User: The target is a plasmid stabilization protein from Alphaproteobacteria.

Target sequence: MIVRLSSSAEDDLEDIGDYIAREDPRSAVEHVRVLRAKCMDLAYFPRRFALVAGQEPEGVRRRVHGNYVILYRIDDAAVVILHIVHGARDYGRLL

Starting minibinder: DNKKMKKEVIKELKEALKEIDEKDKKFEIFREAILYYIKKLENKPDDSSLEILKEAIQNFKFQLEYAEKDDNKELVKQIKKALKKLEKILKEFQ

Predicted structure:
């Protein structure tokens, strides 16, 4: 199955990288690389993570990695990465 | 050593898979995770097996939390059984 980052998810990764880079540019590159890898790993058995409460009809699932939450959905042809957010945020309004 | 641990983890994951009904959607997330970790263990070098075991345990603990909130008693029972066996293997090889 193909993994596709939405334009919003790409923007989220850029924002995450920019935020971390203010303190440590090398750490920012590594964090973004790991988050992107976790997104791509969802090509394999993407139904292994739970649906987001309140978003079950939309089929939105979440994968936690550190302080970040990867929000995604499974379409017929692809796993679509919708957002990547810091875990303290209320991501319900982004969906 | 890593090869032995890998074999034991795959054995326990396959046993857990046999105990759940593949047609019962209440087990979908758990079944998919089991299949993922079996495939990952089979396709990665033996020296990754400890990391993969720890990842599986963490995933199953997260699923257990959701299953308890959802009052899915059958799923809770099966996740707890699998966790007990995997944690025993983790202790054995640490």
């Amino acid at each position: 199955m193909i993994v596709r980052l939405s334009s919003s998810a790409e923007d989220d990764l850029e924002d995450i990288g920019d935020y971390i880079a203010r303190e440590d540019p090398r750490s920012a590159v590594e964090h973004v690389r790991v988050l992107r890898a976790k997104c791509m790993d969802l090509a394999y058995f993407p139904r292994r993570f739970a649906l987001v409460a309140g978003q079950e009809p939309e089929g939105v699932r979440r994968r936690v990695h550190g302080n970040y939450v990867i929000l995604y959905r499974i379409d017929d042809a692809a796993v679509v990465i919708l957002h990547i957010v810091h875990g303290a945020r209320d991501y319900g309004r982004l969906l | 050593d890593n090869k032995k641990m890998k074999k034991e983890v795959i054995k326990e994951l396959k046993e857990a898979l046999k105990e759940i009904d593949e047609k019962d959607k209440k087990f979908e997330i758990f079944r998919e995770a089991i299949l993922y970790y079996i495939k990952k263990l089979e396709n990665k070098p033996d020296d990754s097996s400890l990391e993969i075991l720890k990842e599986a345990i963490q995933n199953f603990k997260f699923q257990l939390e959701y299953a308890e909130k959802d009052d899915n008693k059958e799923l809770v029972k099966q996740i707890k059984k699998a966790l007990k066996k995997l944690e025993k293997i983790l202790k054995e090889f640490q």

All structures and outcomes here are computed predictions, and none has been checked by experiment.

What happens when the binder receives I29P and L35K together?

Model: Predicted affinity is much higher. Both positions lie in the binder's second helix. I29 rests against the target's R48, F49 and A50, and proline keeps the contacts with F49 and A50. K35 lies against target F45, as the leucine did, while binder Y36 loses its hydrogen bond to target D41. These changes don't account for the gain, and neither mutation can be credited alone. This mutant becomes the reference.

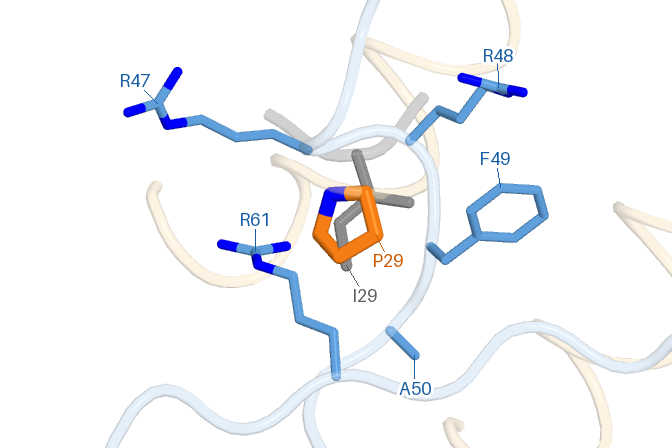
I29P near target R47, R48, F49, A50 and R61, with the old side chain in gray, the new one in orange and target residues in blue. Here and below, any dashes link polar atoms that lie close in one sampled model; only those that persist from model to model count as bonds in the text.

User: What about A33L with E55A?

Model: The pair is predicted to destabilize the complex severely. In the reference, A33 in helix 2 sits against target R48, and E55 in helix 3 only grazes target R63. The mutant binds in a different pose, with L33 on the target's A21 and P25, and A55 just reaching target D18. Leucine may be too bulky to fit beside R48, but removing the glutamate could also be responsible. Neither mutation is kept.

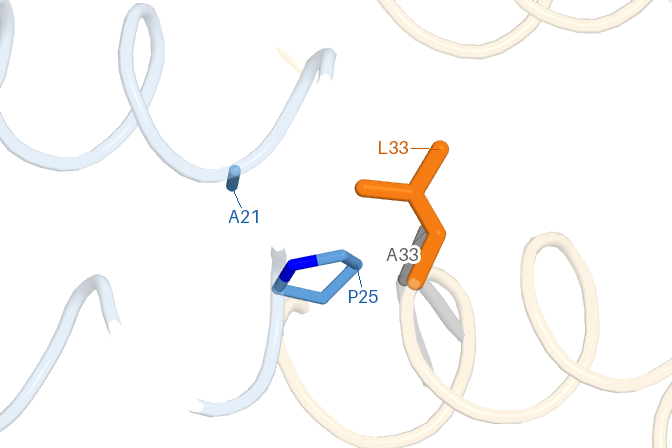
A33L with target A21 and P25, the earlier binder overlaid on the mutant's pose.

User: How does E28K fare?

Model: It is expected to reduce affinity sharply. Binder E28, in helix 2, leans on target R47 and forms a salt bridge with target R61. With lysine there, no reliable binding arrangement emerges. The likely cause is that a positive charge now faces two arginines where a negative one used to complement them. The reference keeps E28.

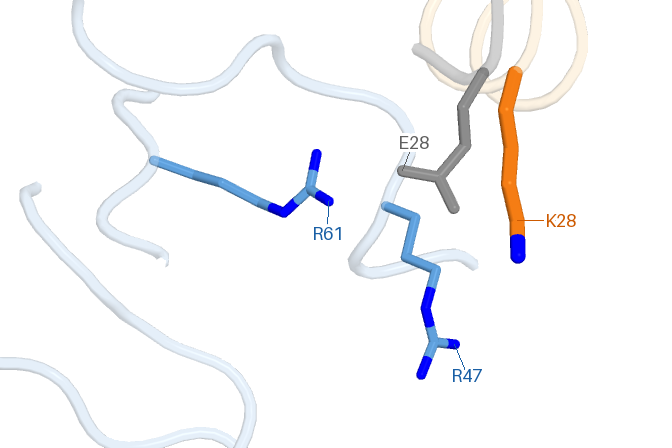
E28K with target R47 and R61.

User: And K39F, further along that helix?

Model: This one is predicted to be harmless, with no real gain either. Binder K39 lies against target F45. Phenylalanine contacts both F45 and Y44, and the hydrogen bond from binder Y36 to target D41 returns. The lysine's carbon chain may already supply what this aromatic patch can use. The reference is unchanged.

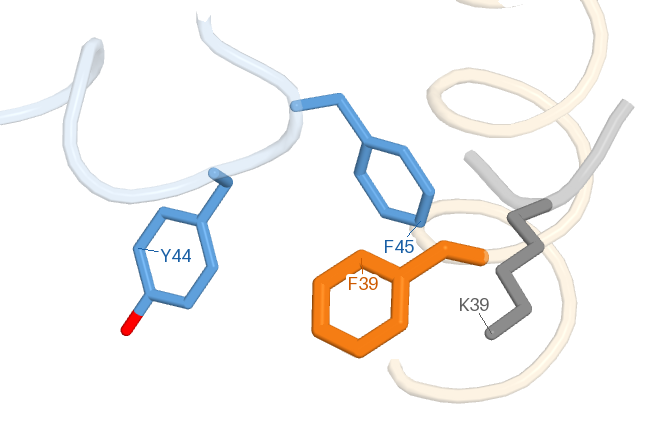
K39F with target Y44 and F45.

User: What do E32P and K39L do in combination?

Model: The modelled interaction gets much weaker. P32 still touches the target's R47 and R48, as E32 did, and L39 still touches target F45. Binder P29 gains contact with target R48, while binder Y36 loses target Y44. Since position 39 tolerated phenylalanine, E32P is the likelier culprit: it removes a negative charge beside two arginines and puts a proline inside helix 2. The pair doesn't prove that, and both mutations are dropped.

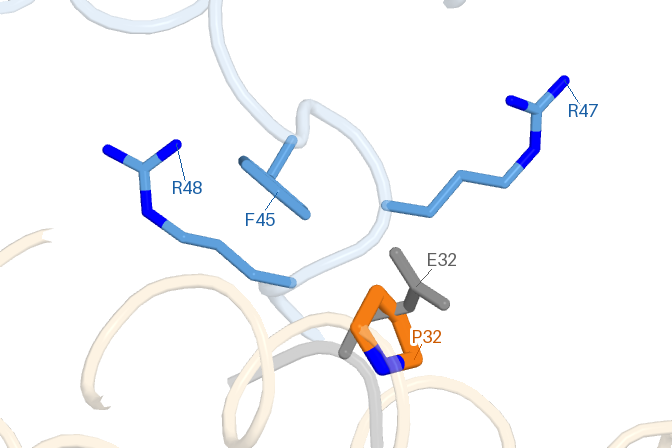
E32P with target F45, R47 and R48.

User: What is the outcome for E74K?

Model: It is predicted to be helpful. Position 74 is in the binder's fourth helix, and neither glutamate nor lysine makes a lasting contact with the target, so the interface offers no explanation. An effect on the binder's own fold or charge distribution is possible. E74K joins I29P and L35K in the reference.

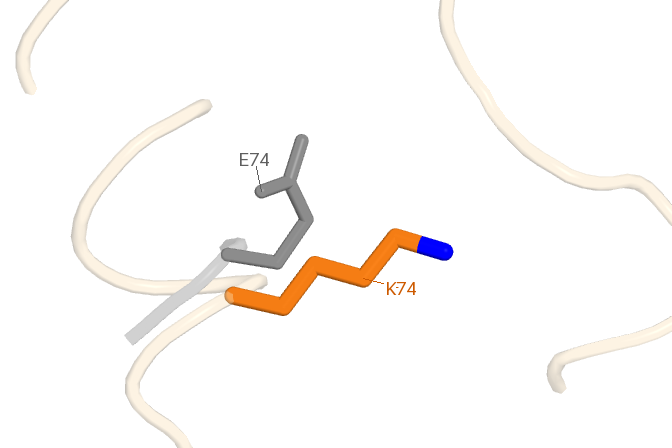
E74K, with no target residue near enough to be drawn.

User: What if Y66 becomes tryptophan?

Model: Predicted affinity is lower with Y66W. The tyrosine, in binder helix 3, covers the target's A50, L51, A53 and E56, and hydrogen bonds to E56. Tryptophan keeps the first three contacts and finds a hydrogen bond to the L51 backbone, but no longer engages E56. Tyrosine seems to suit this spot because its ring covers the nonpolar loop while its hydroxyl reaches the acid. Y66 stays.

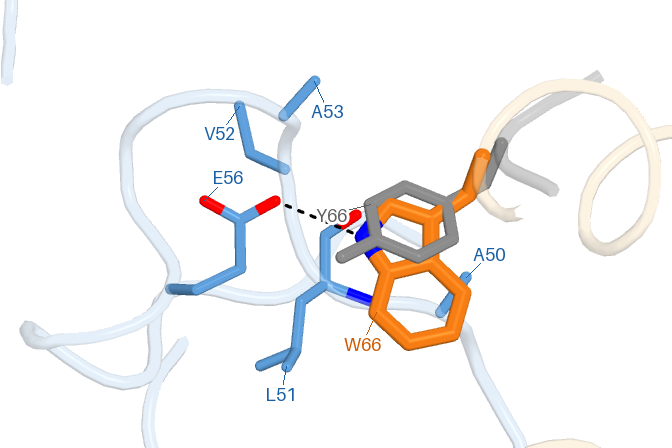
Y66W with target A50, L51, V52, A53 and E56.

User: How about E28Q together with K39W?

Model: Together they are predicted to be very harmful. Q28 stays against target R47, but the salt bridge with target R61 becomes a hydrogen bond from a neutral side chain. W39 touches the target's Y44 and F45, as K39 does in the current reference. Elsewhere, binder K35 gains target F45, and binder Y36 and Y66 gain hydrogen bonds to target D41 and the L51 backbone, respectively. However, binder A33 loses target R48, and binder N59 loses both R48 and F49. A need for negative charge at 28 would fit this result and E28K, though the bulky tryptophan may contribute. The reference stands.

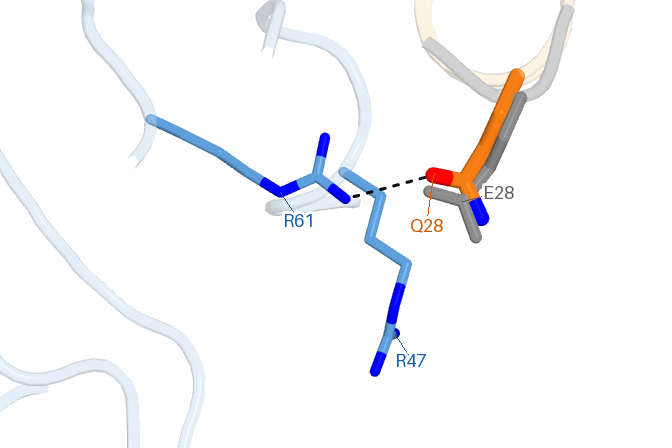
E28Q with target R47 and R61.

User: What does N59F do?

Model: It is predicted to destabilize the complex strongly. N59, in binder helix 3, hydrogen bonds to the backbone of target R48 and rests on target F49. Phenylalanine touches both but cannot make that bond, and the binder shifts. Its P29 gains target R48, but A33 loses R48, Y66 loses target L51, and E65 loses its salt bridge with target R62. A small polar side chain probably helps hold the binder in register here, so N59 is retained.

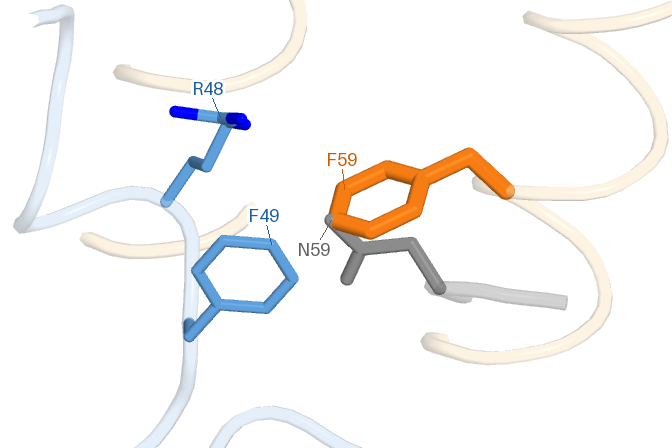
N59F with target R48 and F49.

User: And F62Y in the same helix?

Model: F62Y is expected to enhance affinity. Either ring at binder position 62 lies against target V64, so the contacts don't show why tyrosine does better. Its hydroxyl may suit a partly exposed site near the target's R62, but that is conjecture. The mutation is added to the reference.

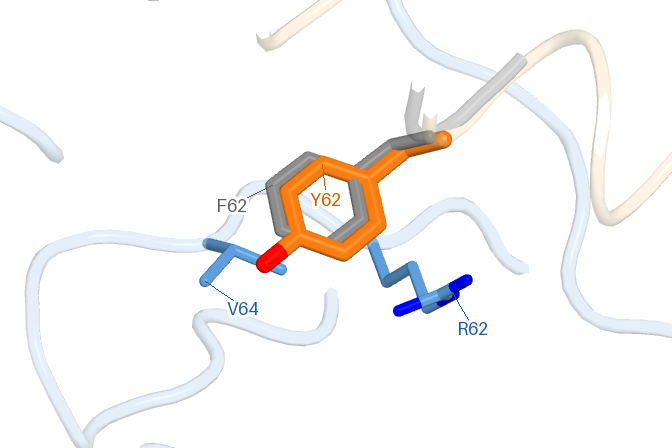
Binder F62Y with target R62 and V64.

User: What comes of Y36N?

Model: Predicted affinity falls steeply. Y36, in binder helix 2, lies against the target's F45 and R48, and the asparagine mutant has no dependable docking pose. A broad ring can cover both an aromatic neighbor and an arginine side chain, which a short amide probably cannot. The tyrosine's hydrogen bond to target D41 comes and goes without tracking the outcomes, so the ring is likely what matters. Y36 remains.

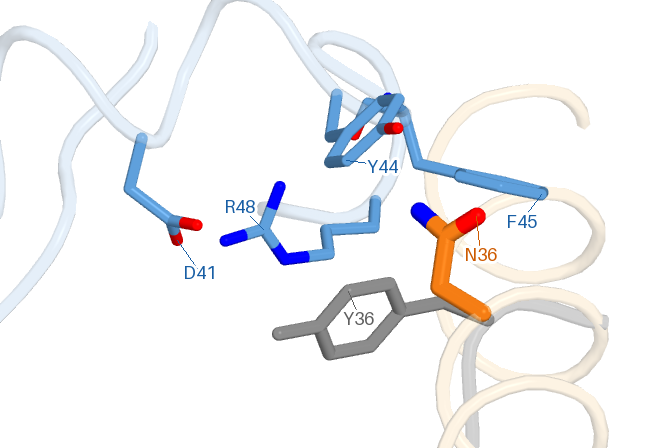
Y36N with target D41, Y44, F45 and R48, the mutant overlaid on the earlier design's pose.

User: What is predicted for I10L?

Model: The modelled interaction is essentially unchanged. Position 10 is in binder helix 1 and has no persistent target contact with either residue. Exchanging similar hydrophobic side chains there presumably leaves the binding face undisturbed. The reference keeps isoleucine.

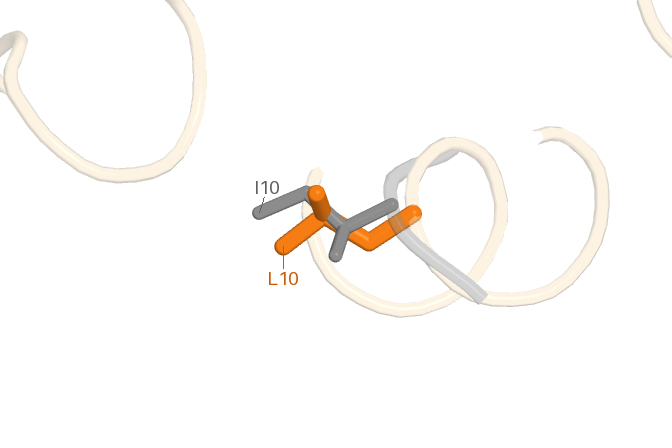
I10L, with no target residue within drawing range.

User: How does E32L turn out?

Model: A large drop in affinity is expected. Leucine touches the target's R47 and R48 as the glutamate did, but without its charge. Binder P29 gains target R48, and binder Y36 regains its bond to target D41. Meanwhile, binder E28 loses both target R47 and the R61 salt bridge, and binder A33 loses R48. Leucine is a good helix former, so this result and the earlier E32P pair suggest that the acid itself matters beside these arginines. E32 is kept.

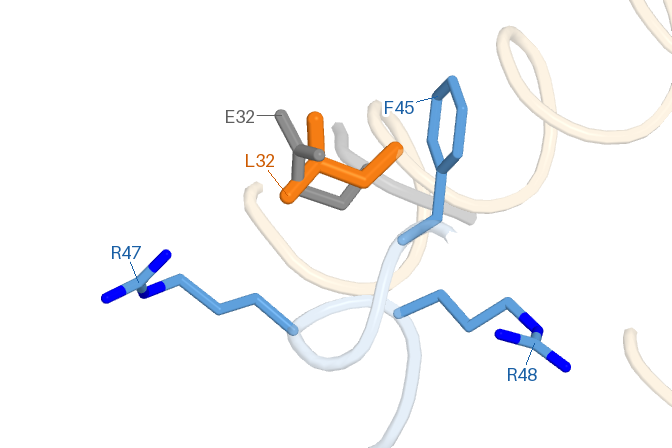
E32L with target F45, R47 and R48.

User: What about E55Y?

Model: The modelled interaction becomes far weaker. Binder E55 only brushes the target's K38 and R63, whereas the mutant adopts another pose with Y55 on target L51 and A53. The earlier mutant containing E55A also changed pose. The glutamate may therefore help orient the binder through longer-range attraction to positive residues, despite so little direct contact. It stays in the reference.

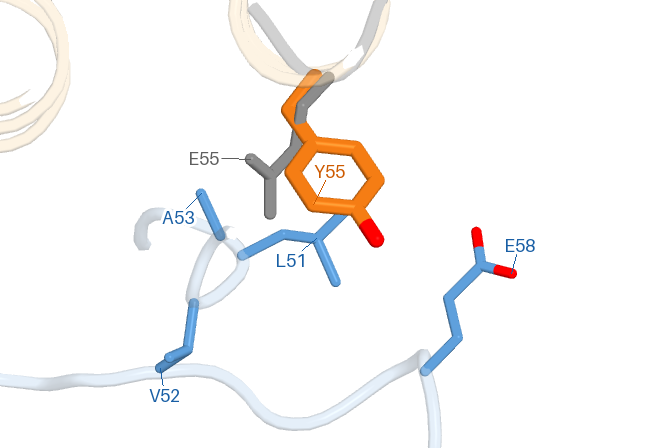
E55Y with target L51, V52, A53 and E58, the earlier binder overlaid on the mutant's pose.

User: What happens with Y62Q?

Model: It is predicted to be highly harmful. Glutamine still reaches target V64, and binder Y66 gains contact with target R62. But binder A33 loses target R48, and binder N59 loses its hold on the R48 backbone and F49. Given that phenylalanine and tyrosine both do better, a ring at 62 probably props the binder in a position that supports those other contacts. The mutation is not adopted.

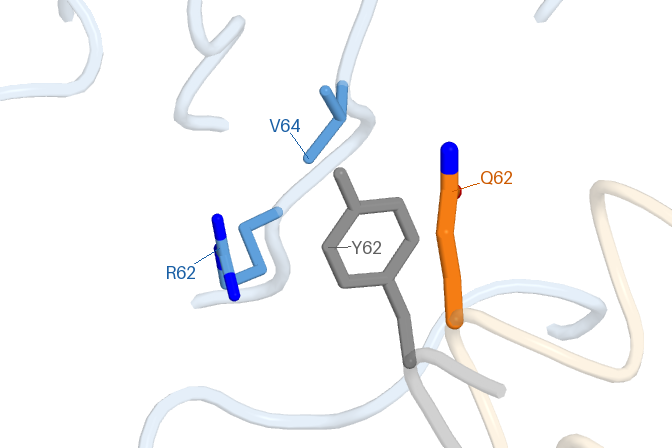
Binder Y62Q with target R62 and V64.

User: And Y62D combined with K69R?

Model: Predicted affinity is much lower. Binder D62 only skims the target's R62 and V64. Also in helix 3, K69 just reached target A53, while R69 has no stable contact. Binder Y66 loses its packing against target E56. Losing the ring at 62 is a plausible cause, as with glutamine, although the two mutations aren't separated. Neither is carried forward.

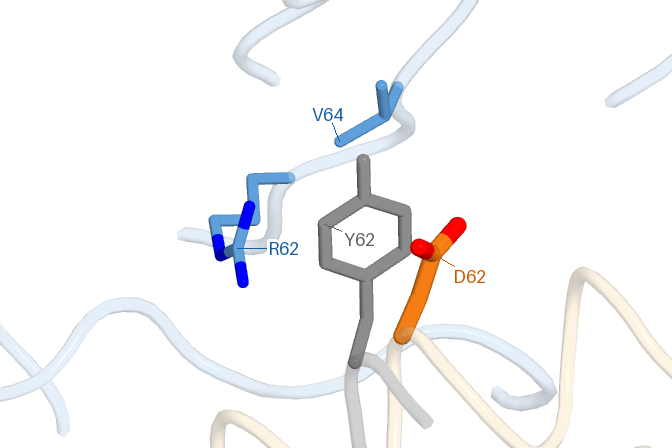
Binder Y62D with target R62 and V64.

User: Which design is best overall, and what does this target want from a binder?

Model: The best carries I29P, L35K, F62Y and E74K. Its interface is confidently modelled, and its predicted affinity is far above the starting design's.

Final sequence: DNKKMKKEVIKELKEALKEIDEKDKKFEPFREAIKYYIKKLENKPDDSSLEILKEAIQNFKYQLEYAEKDDNKKLVKQIKKALKKLEKILKEFQ

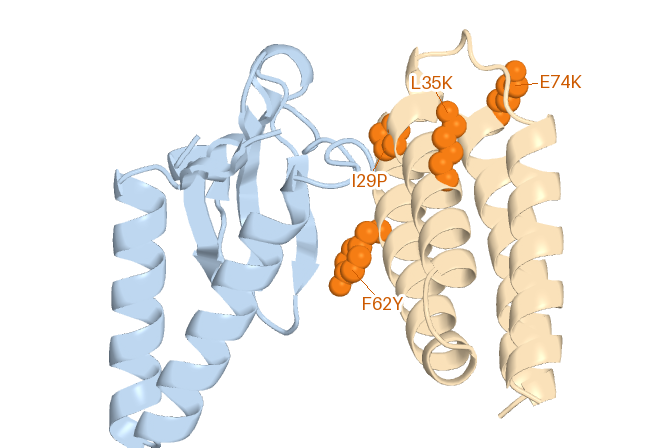
The whole final complex, with the target in pale blue, the binder in pale orange and side chains that differ from the start as orange spheres.

The predictions favor binder helices 2 and 3 gripping the target loop from F45 to A53, with acids facing the nearby arginines. On helix 2, they favor E28, which forms salt bridges with target R47 and R61, and E32 beside target R47 and R48. Y36 supplies a ring against target F45 and R48. P29 and A33 provide compact contacts with target A50 and R48, though neither was varied alone. Position 39 accepts lysine or phenylalanine.

On helix 3, they favor N59, which joins binder Q63 in hydrogen bonding to the target's R48 backbone. Position 62 needs a ring against target V64, preferably tyrosine, and Y66 covers the target loop while bonding to E56. Binder E65 pairs with target R62, and E55 appears to help set the pose.

The predictions argue against removing the acids at binder positions 28, 32 or 55, replacing the rings at 36 or 62 with smaller polar residues, and putting bulkier rings at 59 or 66. Extra contacts are no guarantee of higher predicted affinity, especially when they come at the expense of the grip around target R48.